Reshaping a nanobody against an HTH Mu-type domain-containing protein

The target, from Verrucomicrobiota: MELATLVSSLPAVIQAAIADDAGRLLACAGEGAPPNAAVLVLAHATLSAAAELGRRSDSGECLEIVQQHEKGVIYLHALPRHRLLLVHCHSPAPIPALRDACARLMPSASPPLKTAPIPALDLGDALHAEPRW

The starting nanobody, numbered sequentially: EVQLVESGGGLVQPGGSLRLSCTTSTSILNFPNMGWYRQAPGKQRELVASIDLQGNTKYADSMKGRFTISRDNARNTVFLEMNNLTTEDTAVYYCNAIRFDLVGPDEDYWGQGTQVTVSS

The nanobody's CDR1 and CDR2 loops sit against a mostly hydrophobic target stretch, L25 to C28. CDR3 reaches from there toward target L79, R81, R83, L105 and P107. All structures and binding effects here are computed, not measured in a laboratory. Each mutant is built on the baseline, the best design so far, and compared with it.

1. In CDR3, D101 makes backbone hydrogen bonds with target R81 and R83, while L102 packs against target L79 and L105 and bonds to R81 through the backbone. Is binding preserved with D101R and L102A? Prediction: no, it is reduced. The mutant has no reliable placement. Arginine may be repelled by the target's arginines, and alanine offers less hydrophobic surface.

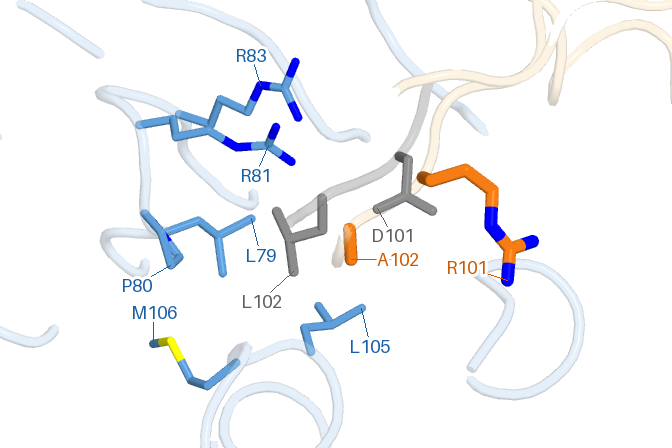
D101R and L102A near target L79, R81, R83 and L105, with old side chains gray, new ones orange and target residues blue. Only one of the repeated predictions is pictured each time, with dashes for its possible hydrogen bonds; some don't hold up in repeat predictions, and the text doesn't count them.

2. CDR2's L53 rests on target L25, L26 and A27. Which way does binding move with L53E plus D101S, beside the target's arginines? Prediction: sharply downward. No convincing pose emerges. A charge on this greasy patch is probably costly, though losing the aspartate could also matter.

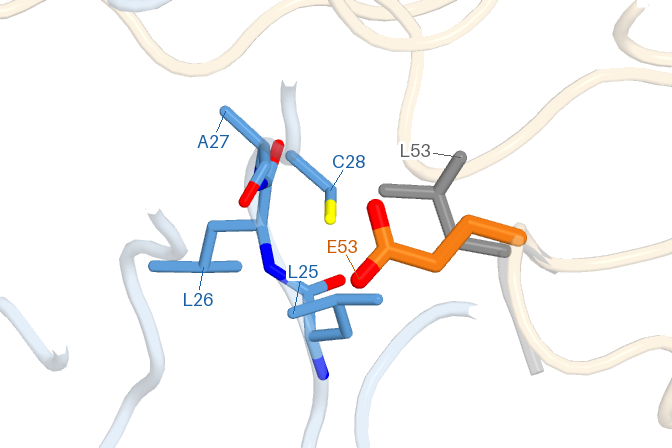
L53E, overlaid on the earlier pose, beside target L25 to C28.

3. CDR3's F100 lies against target I18, L26 and A27. Does F100Q, with L102M at the L79 and L105 patch, improve on the baseline? Prediction: no, a big step backward. The binding position is unresolved. Polar glutamine seems a poor substitute for a ring among hydrophobic neighbors.

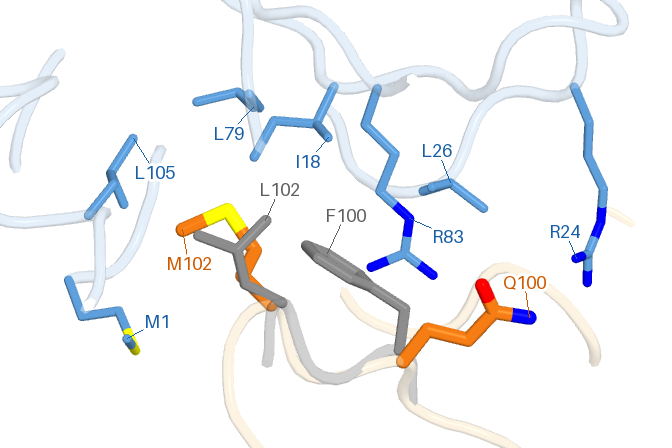
F100Q and L102M, overlaid on the earlier pose, near target I18, L26, L79 and L105.

4. If we introduce L53F on the L25 to A27 stretch, again with D101S, should the binder improve? Prediction: no, expect a steep decline. There is no dependable pose. The ring may be too bulky, but D101S, shared with mutant 2, could account for both results.

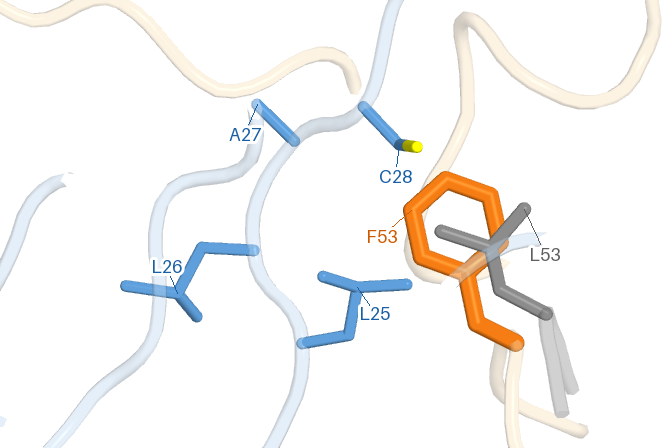
L53F beside target L25 to C28.

5. CDR2's Q54 touches target L25 and hydrogen-bonds to the backbone of G23 and L25. What affinity change is expected from Q54V, with L102Y at the L79 and L105 patch? Prediction: a large decrease. The model finds no settled arrangement. Valine's side chain cannot make those bonds, and tyrosine may crowd its patch.

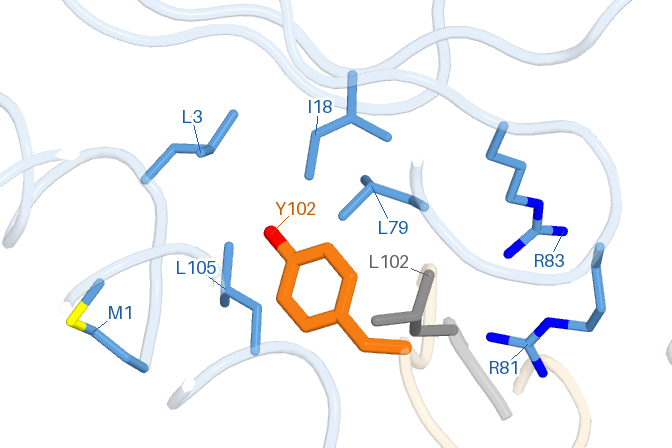
L102Y near target L79, R81, R83 and L105.

6. Back at the CDR3 contacts with target I18, L26, L79 and L105, do F100M and L102M make a poorer binder? Prediction: no, a better one, and both changes carry forward. M100 keeps I18 and L26 and trades A27 for R83. M102 loses the R81 bond but extends its packing to target M106 and P107. Flexible hydrophobic chains may fit this surface well. Mutant 3 differs only at position 100, so methionine is clearly favored over glutamine there.

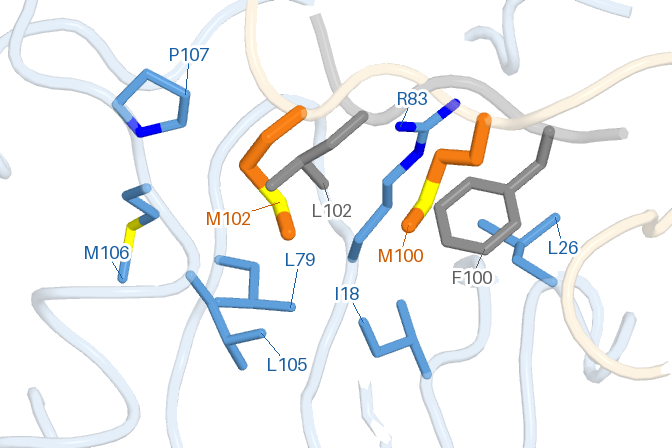
F100M and L102M among target I18, L26, L79, R83 and L105 to P107.

7. CDR1's P32 leans on target L26. Does binding survive P32K? Prediction: it survives and improves, giving a new baseline. K32 still touches L26, plausibly through its hydrocarbon stem. The pose shifts, bringing binder M102 against target P80 and breaking a salt bridge between binder D106 and target R83. The gain may come from this repositioning.

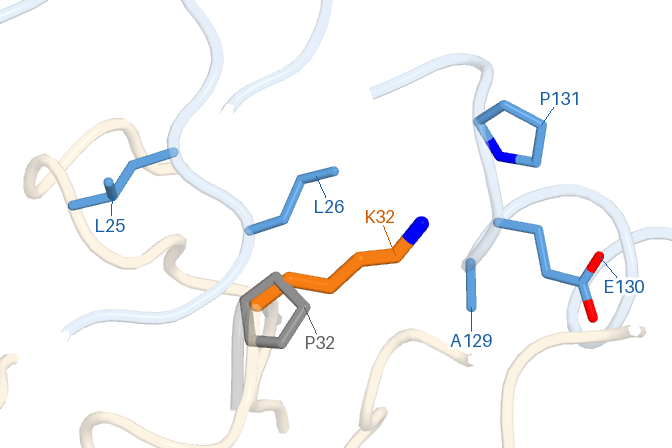
P32K near target L25 and L26, with the old binder overlaid on the new pose.

8. CDR1's L29 packs against target C28, and their backbones share a hydrogen bond. CDR3's E107 has no lasting contact. In which direction do L29V and E107H take binding? Prediction: steeply down. The nanobody cannot be placed with confidence. Shorter, branched valine may disturb the C28 pairing, although histidine's part is unknown.

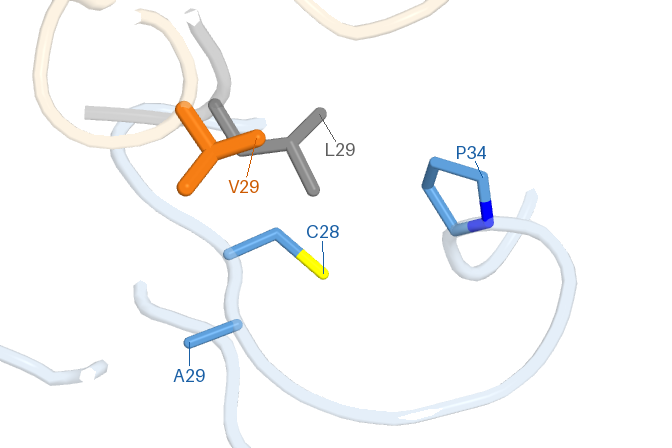
L29V near target C28, A29 and P34.

9. Binder M102 now lies against target L79, P80 and L105. Is M102P an improvement? Prediction: no, a major setback. In a shifted pose, proline touches L105 and P107 but loses L79 and P80. Its short, rigid ring probably cannot span the patch.

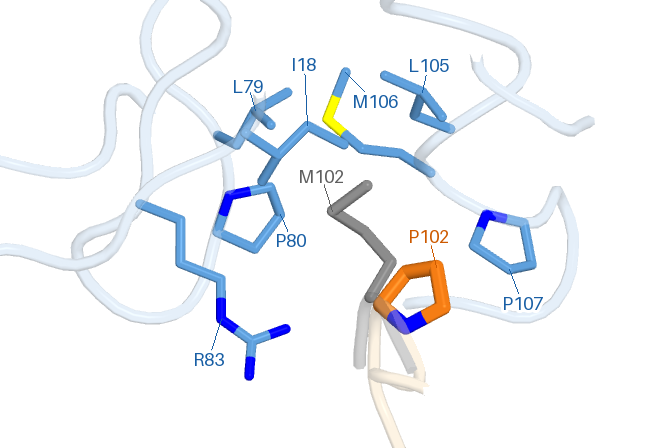
M102P among target L79, P80, L105 and P107.

10. CDR1's N33 has no steady contact, while Q54 bonds to the target backbone and packs against R24 and L25. Should N33D with Q54F help? Prediction: no, expect a severe decline. No trustworthy pose appears. As in mutant 5, losing glutamine's hydrogen bonds is a suspect, but neither mutant tests that alone.

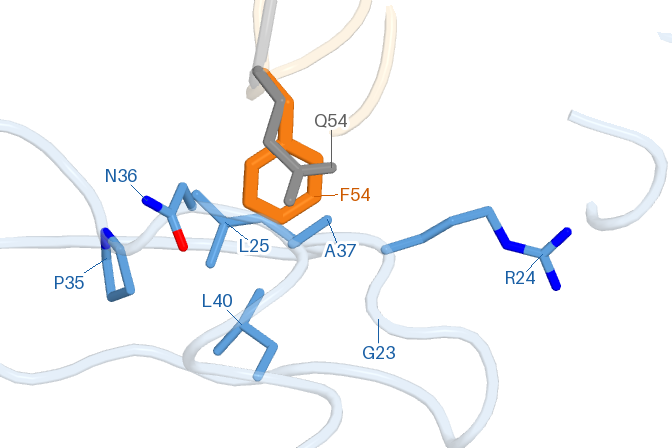
Q54F, overlaid on the earlier pose, near target G23, R24 and L25.

11. CDR3's G104 makes a backbone hydrogen bond with target R81. What should G104N do to affinity? Prediction: lower it greatly. The bond remains, but the pose moves and binder K32 ends up near target R83, positive against positive. The loop may need glycine's backbone freedom.

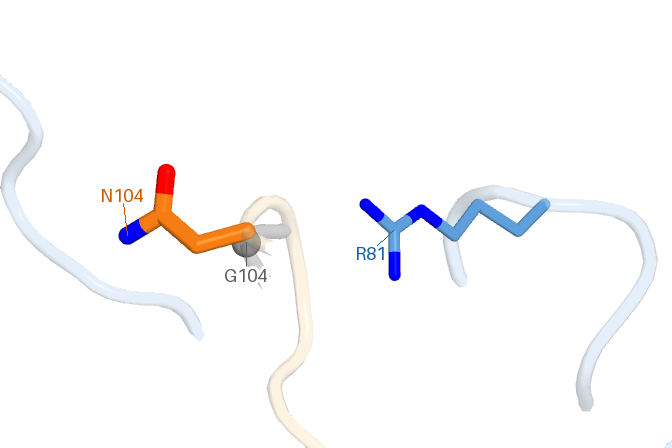
G104N beside target R81.

12. Does L53I, on target L25, L26 and A27, weaken the binder? Prediction: no, it is about equivalent, and leucine stays. Isoleucine keeps those contacts and adds target P34 as the pose adjusts. Similar size and greasiness probably make the two interchangeable.

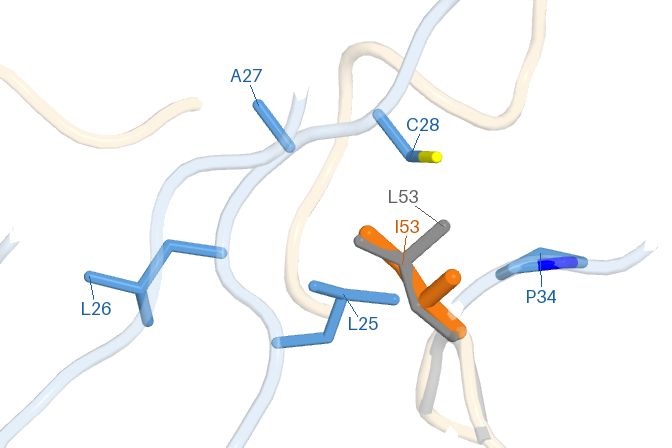
L53I near target L25 to C28 and P34.

13. CDR3's P105 makes no persistent target contact. Is binding preserved with P105G? Prediction: no, it is greatly reduced. Glycine makes none either, but the pose shifts, binder M102 loses target P80, and binder K32 approaches target R83. Proline likely braces the loop.

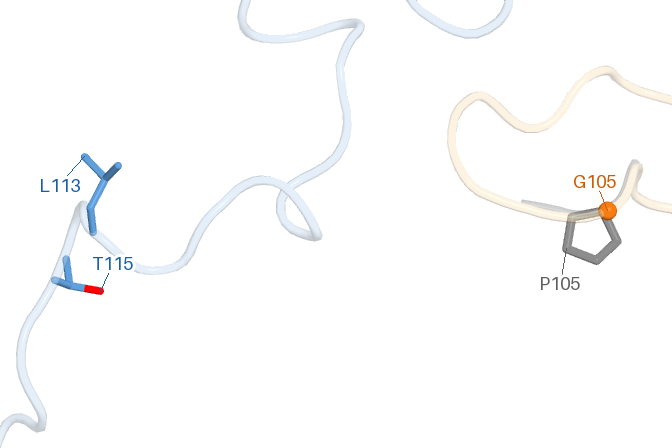
P105G with target L113 and T115.

14. Neither CDR2's G55 nor CDR3's E107 touches the target steadily. Which way does binding go with G55D and E107K? Prediction: upward, and both join the baseline. The pose changes, yet neither new residue forms a lasting contact. The contacts do not explain the gain, and neither change can be credited alone.

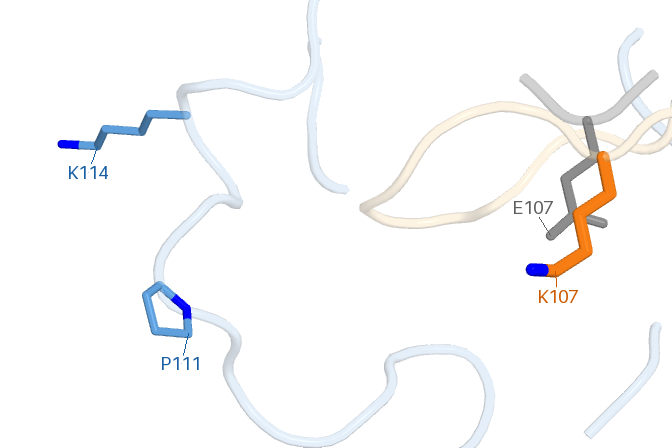
E107K with target P111 and K114.

15. CDR3's V103 sits against target P107. Does V103I beat the baseline? Prediction: no, it is roughly equal, so valine remains. In a shifted pose, isoleucine keeps P107 and gains a backbone hydrogen bond with target R81. Either branched hydrophobic residue appears sufficient.

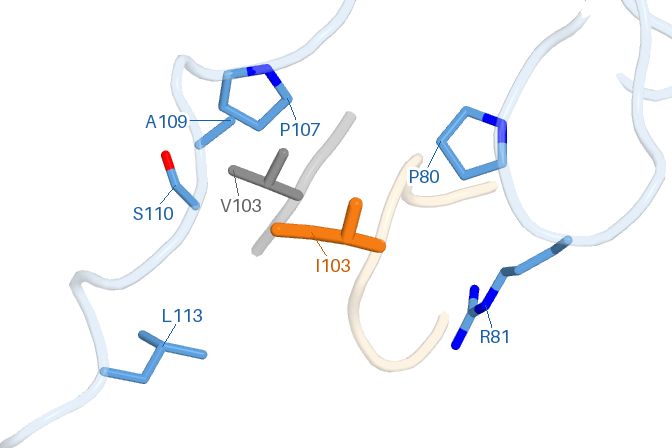
V103I near target P80, R81 and P107.

16. CDR2's N56 has no stable contact, and G104 bonds to target R81. Should we expect a gain from N56D with G104R? Prediction: no, a decline. D56 still lacks a partner and R104 keeps the backbone bond, but the pose shifts and binder K32 nears target R83. This echoes G104N, suggesting that glycine's loss contributes.

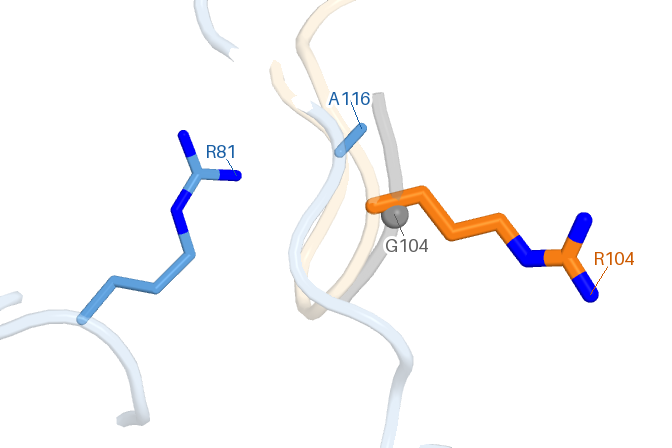
G104R with target R81 and A116.

17. Binder K32 touches target L26, and L53 covers L25 to A27. What affinity change is expected from K32F with L53V? Prediction: a large drop. The pose becomes uncertain. Phenylalanine may crowd L26, or valine may be too short to cover the stretch.

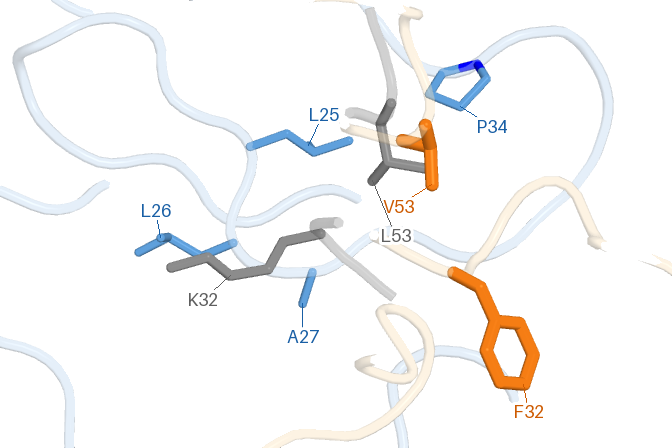
K32F and L53V near target L25, L26, A27 and P34.

The best design is mutant 14, carrying P32K, G55D, F100M, L102M and E107K. It is predicted to bind far better than the start, with moderate confidence in its interface.

Its sequence: EVQLVESGGGLVQPGGSLRLSCTTSTSILNFKNMGWYRQAPGKQRELVASIDLQDNTKYADSMKGRFTISRDNARNTVFLEMNNLTTEDTAVYYCNAIRMDMVGPDKDYWGQGTQVTVSS

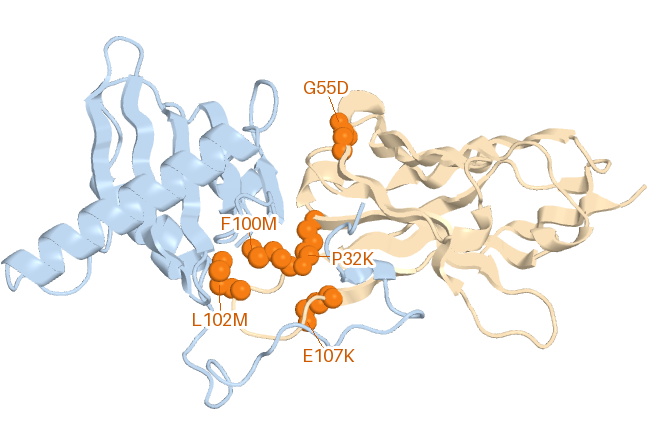
The final complex, with the target pale blue, the binder pale orange and changed side chains as orange spheres.

For this target, the predictions favor hydrophobic side chains of moderate size: methionine at binder 100 against target I18 and L26, methionine at 102 across L79, P80 and L105 to P107, leucine or isoleucine at 53, and valine or isoleucine at 103. At 32, lysine is preferred to proline. D55 and K107 are favored as a pair, for unclear reasons.

The best model also keeps binder L29 paired with target C28, Q54 bonded to the G23 and L25 backbone, R99 in a salt bridge with E2, and D101 beside R81 and R83. R99 is never varied and the others change only in pairs, so their individual importance is uncertain.

The predictions argue against glutamine at 100, proline at 102, and replacing binder G104 or P105, which seem to shape CDR3. They also suggest avoiding poses that bring binder K32 close to target R83.